Substitutions in an antibody Fv against a Bacillota carbohydrate-binding protein

The target is a carbohydrate-binding protein from a Bacillota bacterium: MFKNGVLTPDMVSQGEPVTVEYDGLLSRCGADHIYLHYGFDGWHDSRTIPMSHRPVAGYMATVVADGSEEVNFCFKDSANNWDNNSGWNWNCKIK

The starting Fv, with heavy (H:) and light (L:) chains each numbered sequentially: VH: EVQLVESGGGLVQPGGSLRLSCAASGFSIKDSNIHWVRQAPGKGLEWVAYINAFKDITSYADSVKGRFTISADTSKNTAYLQMNSLRAEDTAVYYCARSYGPPSDWYGGDFEYWGQGTLVTVSS VL: DIQMTQSPSSLSASVGDRVTITCRASQSIGNKLAWYQQKPGKAPKLLIYSASRLESGVPSRFSGSRSGTDFTLTISSLQPEDFATYYCQQRVKSSPRTFGQGTKVEIK

The two are predicted to dock like this:
């Protein structure tokens, strides 16, 4: 699924890797470091991890779908600016 | 260490007003969703109100809508519940709670941390 | 609003017993169901989220399950510290959060 500069699978099986690609607001505004903030089933076990920057491919991170319903996620930079999809955030369904 | 401390409870006459405080420590209230949940003596839990201080988004249970106002002062790291036109059925222990979720999650997740509660008694 | 009907309202059981508490939603809520434990004079504590996921630090004797709109909290071997009141709660975005009426578990 592609939405507002973010590409992820629409749905994955539990325990499968989920690759998140980002070229949204923070990247377009020139942030030097971008982090994926993610959690499961309503932001449980949430974490913030750095995203790898590829000059052409944008930012990437891979997480394990360790939830029963969905992976929730959004993005931040090192200055505590958030890209949260205008309040909706993003999710990837888990089956 | 994350803590939530409620204060401001007490005895008040019907029709009166009271303001509860929820002082947060160990995290920033501007990055969190704060809820008020109440429990009448010997009764179950009832969700009352919610605030997301990042976007100043609020929501209220029908039982308190128009009478209660939730707010936040991020400089004091404190949420408030202004209770007006109090009724006997508002008598309860009032808890504040932080739900899971980033600053802009409008409804938040489940309630991760709770305060100790503050008792409000509405009685003549 | 979504109503949560919890049963039984109370039960008594012995240490070591298997205890089952049920909660039914008035409409579909998916897995957006949590279980809370409340001991006398204390704030509630989250036990189970997303119907079946165990909160960190909660003993493995607690488990949750879902069948349609019916949800079950199970304590596989009741311990003395499990004396408490248990509440289910739904968090569907389109509805105000609502709790079940609670189940008081008393140790014989």
């Amino acid at each position: 699924m592609f939405k507002n500069g973010v590409l992820t699978p629409d749905m994955v099986s539990q325990g499968e890797p989920v690759t998140v690609e980002y070229d949204g607001l923070l990247s377009r505004c020139g942030a030097d470091h971008i982090y994926l903030h993610y959690g499961f089933d309503g932001w449980h076990d949430s974490r913030t991890i750095p995203m790898s920057h590829r000059p052409v491919a944008g930012y990437m991170a891979t997480v394990v779908a360790d939830g029963s319903e969905e992976v929730n996620f959004c993005f931040k930079d090192s200055a505590n600016n958030w890209d949260n999809n205008s309040g909706w955030n993003w999710n990837c369904k888990i089956k | 260490e994350v803590q939530l401390v409620e204060s401001g409870g007490g005895l008040v006459q019907p029709g009166g007003s009271l303001r509860l405080s929820c002082a947060a420590s160990g995290f920033s209230i501007k990055d969190s969703n704060i809820h008020w949940v109440r429990q009448a003596p010997g009764k179950g839990l009832e969700w009352v109100a919610y605030i997301n201080a990042f976007k100043d988004i609020t929501s209220y249970a029908d039982s308190v809508k128009g009478r209660f106002t939730i707010s936040a002062d991020t400089s004091k790291n404190t949420a408030y519940l202004q209770m007006n036109s109090l009724r006997a059925e508002d008598t309860a222990v009032y808890y504040c709670a932080r739900s899971y979720g980033p600053p802009s999650d409008w409804y938040g997740g489940d309630f991760e941390y709770w305060g100790q509660g503050t008792l409000v008694t509405v009685s003549s | 609003d979504i109503q949560m009907t919890q049963s039984p309202s109370s039960l008594s059981a012995s240490v070591g017993d298997r205890v089952t508490i049920t909660c039914r939603a008035s409409q579909s809520i998916g897995n957006k169901l949590a279980w809370y434990q409340q001991k006398p004079g204390k704030a509630p504590k989250l036990l189970i989220y997303s119907a079946s996921r165990l909160e960190s630090g909660v003993p493995s004797r607690f488990s949750g399950s879902r069948s349609g709109t019916d949800f079950t909290l199970t304590i596989s071997s009741l311990q003395p510290e499990d004396f408490a009141t248990y509440y289910c709660q739904q968090r569907v975005k389109s509805s105000p959060r609502t709790f079940g009426q609670g189940t008081k578990v008393e140790i014989k």

All structures and effects described here are computed predictions, and real binding may differ.

For the first variant, H:S104T with L:Y49K, the predicted affinity declines. In the starting design, H:S104 in CDR-H3 rests against target N84, and the framework residue L:Y49 lies against target D41 and H44. The variant cannot be placed reliably, so its contacts are unknown. Losing the tyrosine ring is a plausible cost, but the two substitutions cannot be separated. The starting design remains the reference.

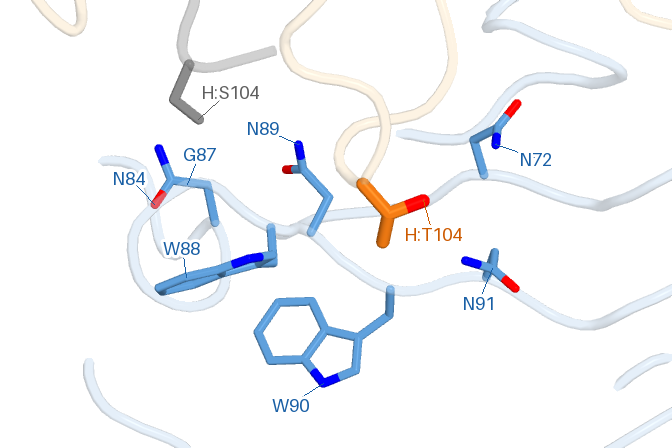
H:S104T overlaid on the starting pose near target N84, G87 and N89, with the old side chain gray, the new one orange and target residues blue. Here and below, any dashes link polar atoms that lie close in one sampled model; only those that persist from model to model count as bonds in the text.

In models of the complex, the variant with L:N31S and L:S94F binds more favorably than the reference. The shorter serine in CDR-L1 only grazes target E69, where the asparagine sat against it. In CDR-L3, L:S94 had no lasting contact, whereas the phenylalanine reaches target W88. That aromatic pairing seems the likelier source of the gain, and both substitutions pass into the new reference.

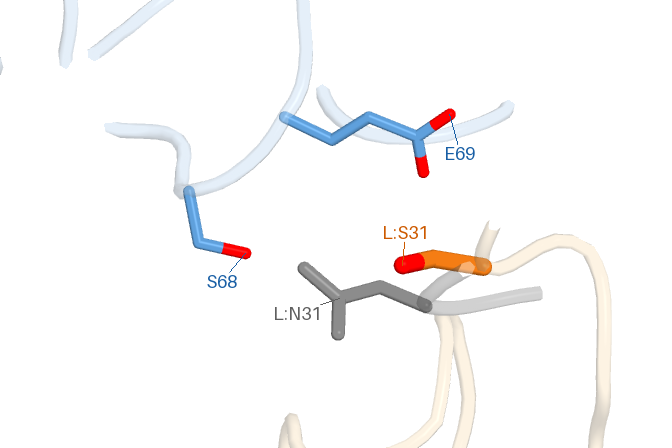
L:N31S beside target S68 and E69.

Next comes H:Y100F with H:S104G, predicted to reduce binding. The ring at H:100 stays against target H44 without its hydroxyl. H:S104 lay against target W82 and N84, with a backbone hydrogen bond to N84, while the glycine only brushes N84 and G87. Neighboring contacts shift too: H:P102 trades target H37 for C74, and the H:P103 backbone and H:D105 gain hydrogen bonds to target N84 and N89, respectively. However, H:F54 leaves target W82 and H:W106 leaves target N84, and this lost packing may outweigh the gains. The reference is unchanged.

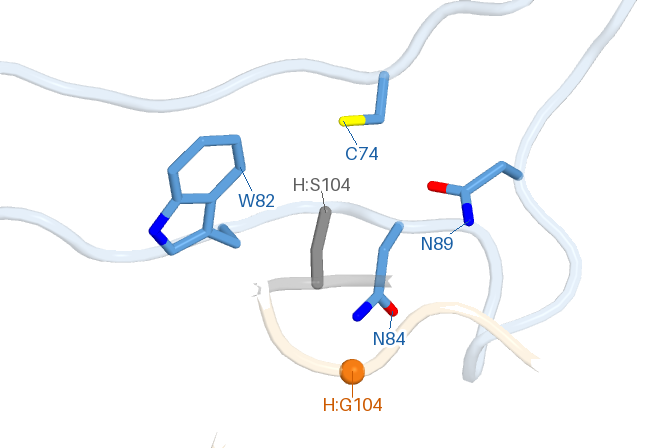
H:S104G near target W82 and N84.

With H:S104G and H:W106R, predicted binding improves. The glycine again gives up the serine's contacts, and the same new contacts appear at H:P102, H:P103 and H:D105, although the aspartate now leaves target W43. Where H:W106 lay against target N84, S86 and G87, the arginine hydrogen bonds to the S86 backbone, pairs its own backbone with that of G87, and lies along G87 and W88. A flexible hydrogen bond donor suits a loop with exposed carbonyls. Since the glycine appears in both a loss and a gain, its accompanying substitution probably decides the result. This variant becomes the reference.

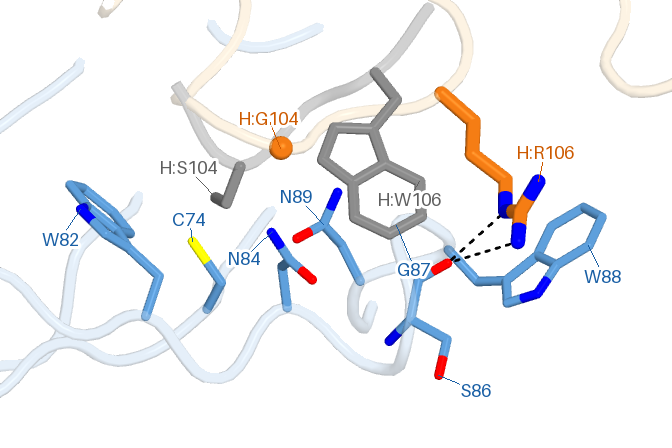
H:W106R and H:S104G along target N84, S86, G87 and W88.

For the H:D105H and L:K32H variant, the computed affinity falls sharply. In the reference, H:D105 hydrogen bonds to target N89, and L:K32 forms salt bridges with target E69 and E70. No dependable pose emerges for the variant. A shorter, mostly neutral histidine should be a poor replacement for lysine beside those carboxylates, though either substitution could be responsible. Neither is kept.

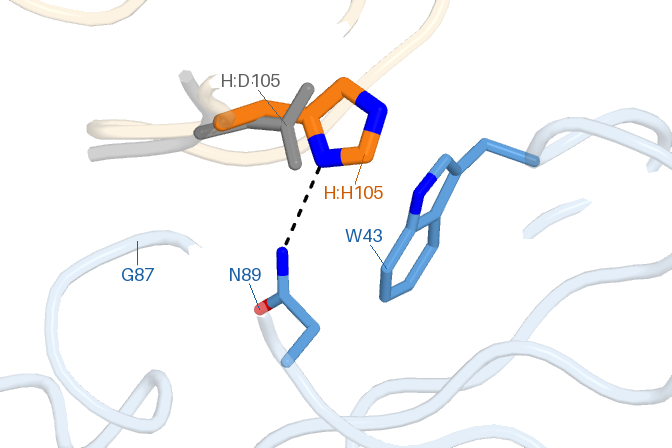
H:D105H with target W43, G87 and N89.

Modelled with the target, the H:D110F and L:S31K variant binds far less favorably than the reference. The lysine reaches target E69 and hydrogen bonds to the backbone of target S68. The phenylalanine, however, forfeits the aspartate's hydrogen bond to target H44 and finds no stable contact. L:R91 also loses its bond to the target D41 backbone, and L:R53 leaves target S68. The new lysine contacts apparently cannot make up for these losses, and the pair is dropped.

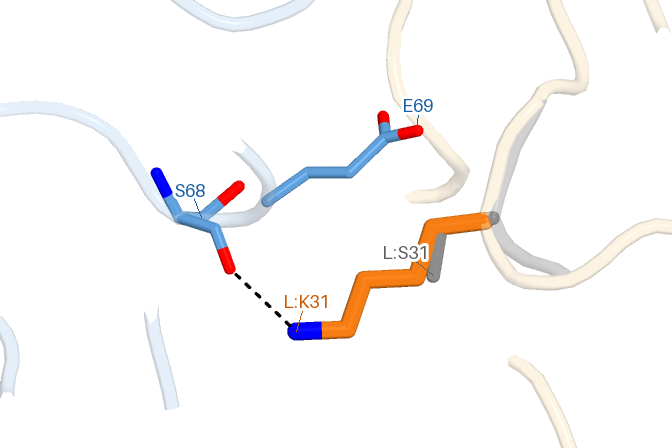
L:S31K beside target S68 and E69.

For H:P102S with L:R53I, the prediction is greatly reduced binding. H:P102 nestles among target W43, C74 and W82, a largely nonpolar group suited to a proline ring. Serine keeps only W43 of these, while adding a hydrogen bond to target N89. In CDR-L2, isoleucine still touches target D41 but cannot reproduce the arginine's salt bridge to it. Both losses could matter, and the reference stands.

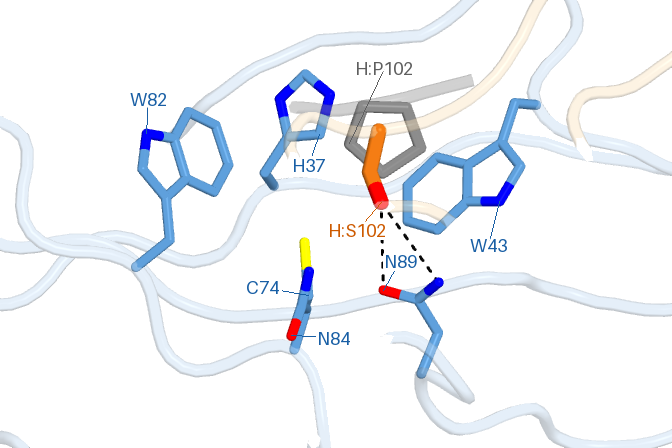
H:P102S among target W43, C74, W82 and N89.

With H:S28T and H:Y107F, binding is expected to improve. Neither serine nor threonine at H:28, in CDR-H1, touches the target consistently, and the ring at H:107 lies against target W88 with or without its hydroxyl. The contacts therefore do not explain the gain. Both substitutions are carried forward.

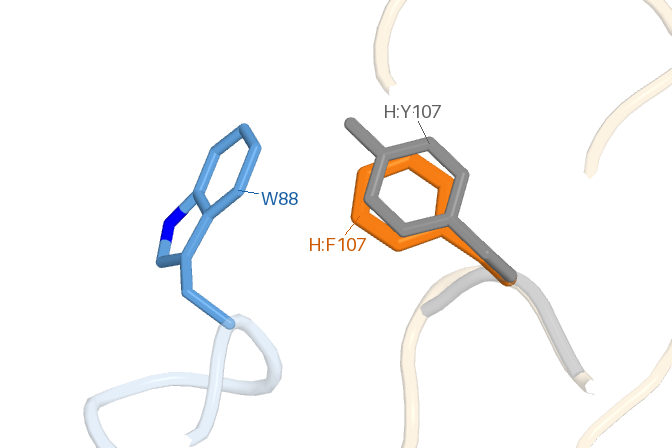
H:Y107F against target W88.

For the H:P103V and L:S31Y variant, the predicted affinity drops steeply. In the reference, H:P103 sits against target W82 and its backbone hydrogen bonds to target N84, while L:S31 just skims target E69. The variant's placement is too uncertain to assign contacts. Valine may loosen a CDR-H3 turn that proline restrains, or tyrosine may be too bulky beside E69. The variant is set aside.

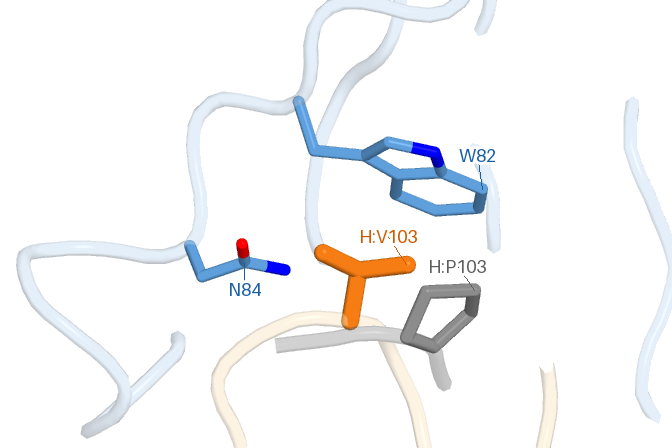
H:P103V overlaid on the reference pose, near target W82 and N84.

In the modelled complex, the H:K55G and L:K93R variant binds more favorably than the reference. Glycine in CDR-H2 removes a lysine that scarcely reached target N84. L:K93 made only glancing contact with target W88 and N91, whereas the arginine, with its longer reach, hydrogen bonds to the W88 backbone. That bond may contribute, but there are losses too: the H:P103 bond to target N84, and the packing of L:R53 on target S68 and L:F94 on target W88. This variant is the new reference.

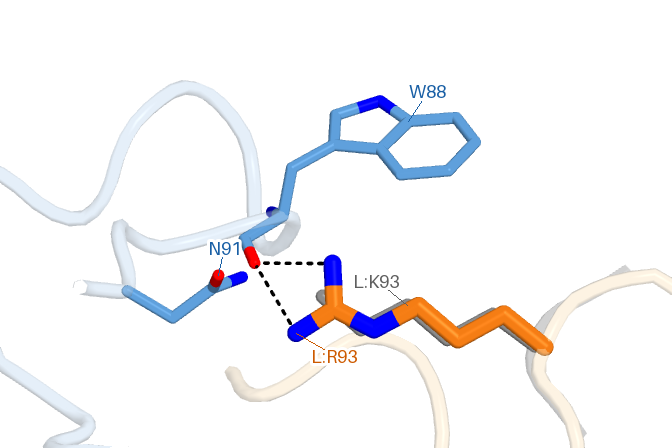
L:K93R beside target W88 and N91.

Turning to H:D105S with H:D110G, the prediction is much weaker binding. Serine at H:105 preserves the hydrogen bond to target N89. Glycine at H:110 cannot preserve the one to target H44, and L:R91 again lets go of the target D41 backbone. The same losses accompanied H:D110F, suggesting that H:D110 both binds the target and helps position L:R91. Removing the charge at H:105 may also cost something. Neither substitution is retained.

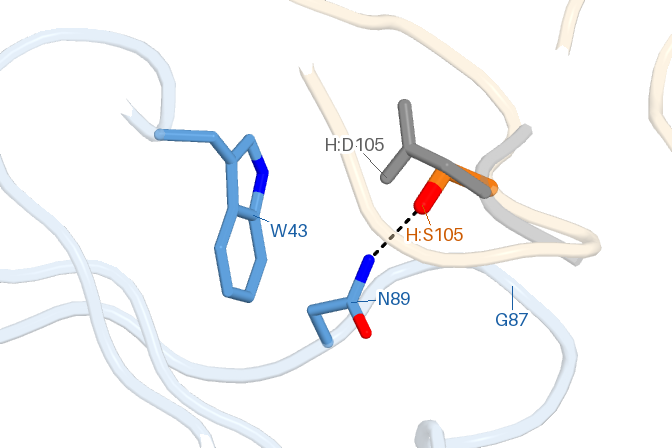
H:D105S near target W43, G87 and N89.

With L:Y49G and L:R91S, modelled binding weakens markedly. Glycine removes the ring that covered target D41 and H44, and serine loses the arginine's bond to the D41 backbone. The light chain finds other contacts, L:R53 with target H44 and D45 and L:E55 with target H44, but target E69 loses its salt bridge to L:K32 and its hydrogen bond to L:S50. This looks like a poor exchange, and the reference stays.

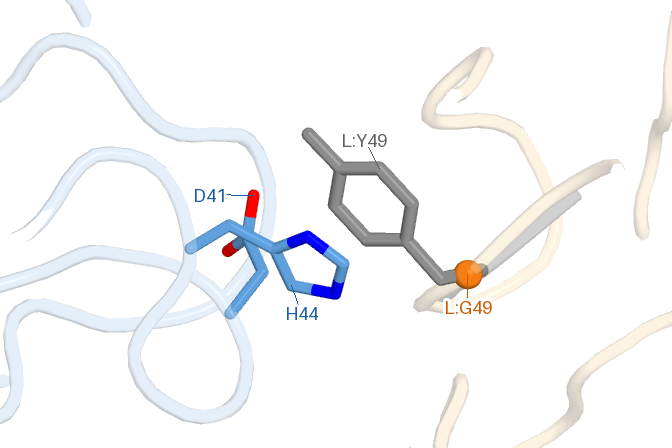
L:Y49G facing target D41 and H44.

For the H:D105Y and L:S31W variant, the expected affinity declines greatly. Tyrosine trades the hydrogen bond to target N89 for packing against target W43, and tryptophan leans on target E69. At target W88, L:F94 regains contact while L:R93 loses its backbone bond. The added aromatic surface seems not to compensate for the lost hydrogen bonds, and the variant is discarded.

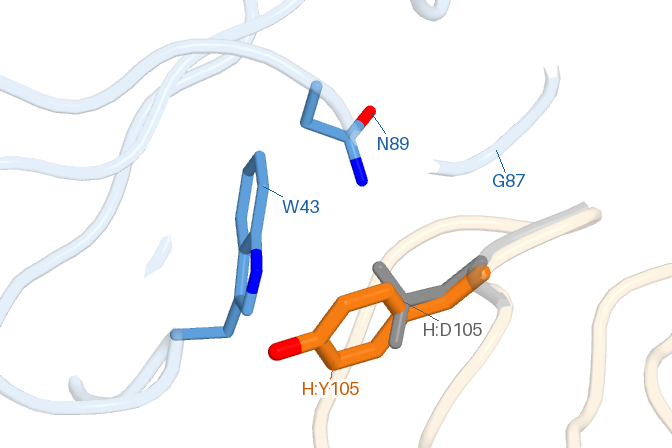
H:D105Y with target W43, G87 and N89.

In the computed complex, the H:P103F and H:R106W variant binds far less favorably than the reference. Phenylalanine still meets target W82, but H:F54 and H:P102 both lose it, and H:P102 shifts from target C74 to H37, as if the larger ring crowds out its neighbors. Tryptophan keeps the contacts with target G87 and W88 but lacks the arginine's bond to the target S86 backbone. A new salt bridge from L:R91 to target E69 appears insufficient to offset this. The reference is kept.

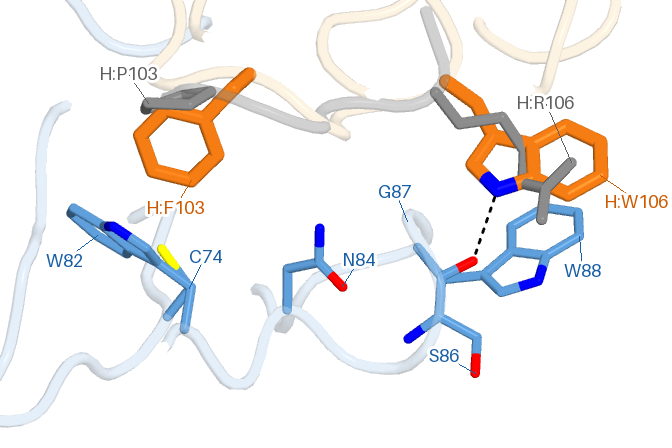
H:R106W and H:P103F near target W82, S86, G87 and W88.

The pairing of H:F54W and H:P102I is predicted to reduce binding. Both larger side chains keep their old contacts and add more: tryptophan extends from target W82 to N84, and isoleucine adds target H37, N84 and N89. Meanwhile L:R93 loses its bond to the target W88 backbone as L:F94 returns to that residue. The added packing does not explain the decline, which may reflect that lost bond or the loss of proline's rigidity. Neither substitution is adopted.

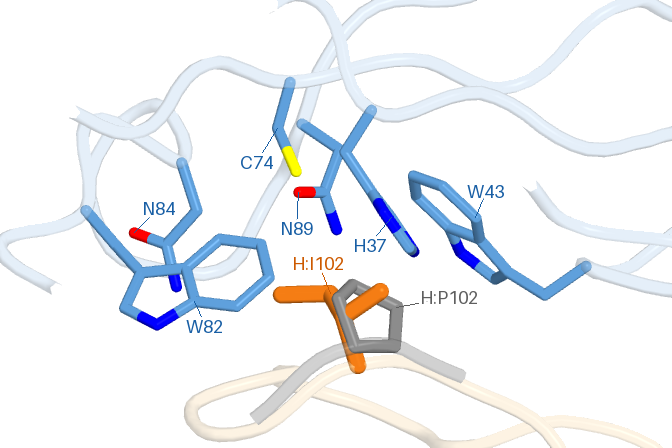
H:P102I among target H37, W43, C74 and W82.

The best design overall carries H:S28T, H:K55G, H:S104G, H:W106R, H:Y107F, L:N31S, L:K93R and L:S94F. Its interface is modelled with confidence, and it is predicted to bind far better than the starting Fv.

Its sequence is: VH: EVQLVESGGGLVQPGGSLRLSCAASGFTIKDSNIHWVRQAPGKGLEWVAYINAFGDITSYADSVKGRFTISADTSKNTAYLQMNSLRAEDTAVYYCARSYGPPGDRFGGDFEYWGQGTLVTVSS VL: DIQMTQSPSSLSASVGDRVTITCRASQSIGSKLAWYQQKPGKAPKLLIYSASRLESGVPSRFSGSRSGTDFTLTISSLQPEDFATYYCQQRVRFSPRTFGQGTKVEIK

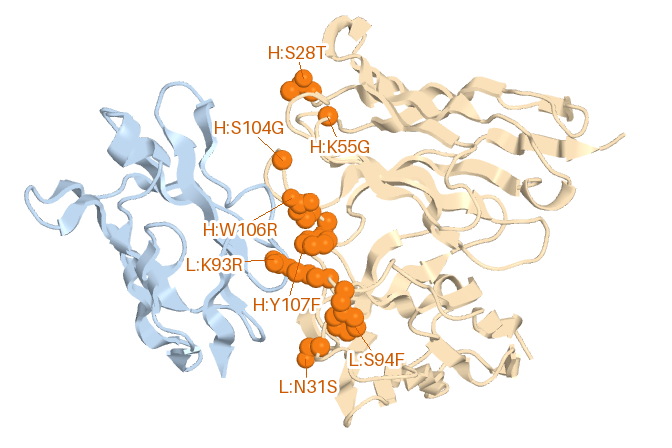
The final complex, with the target pale blue, the Fv pale orange and side chains that differ from the start as orange spheres.

The predictions favor a binder that sets compact rings against the target's tryptophans. H:P102 and H:P103, supported by H:F54 and H:Y100, cover the surface around target W43, C74 and W82, while H:F107 meets target W88. Along target S86 to N89, they favor hydrogen bonding, with arginines at H:106 and L:93 reaching the backbone and aspartate at H:105 reaching N89. The acidic target loops suit positive and polar partners: L:K32 for E69 and E70, L:S50 for E69, and L:R53 and L:R91 for D41. Target H44 is best served by the ring of L:Y49 and the carboxylate of H:D110.

The predictions disfavor replacing either of those prolines or aspartates, removing the L:Y49 ring or those light-chain charges, and putting a large side chain at L:31. Because every variant pairs two substitutions, these preferences are inferences, firmest where a position fares poorly more than once. Extra bulk is generally not favored when it comes at the price of an existing hydrogen bond.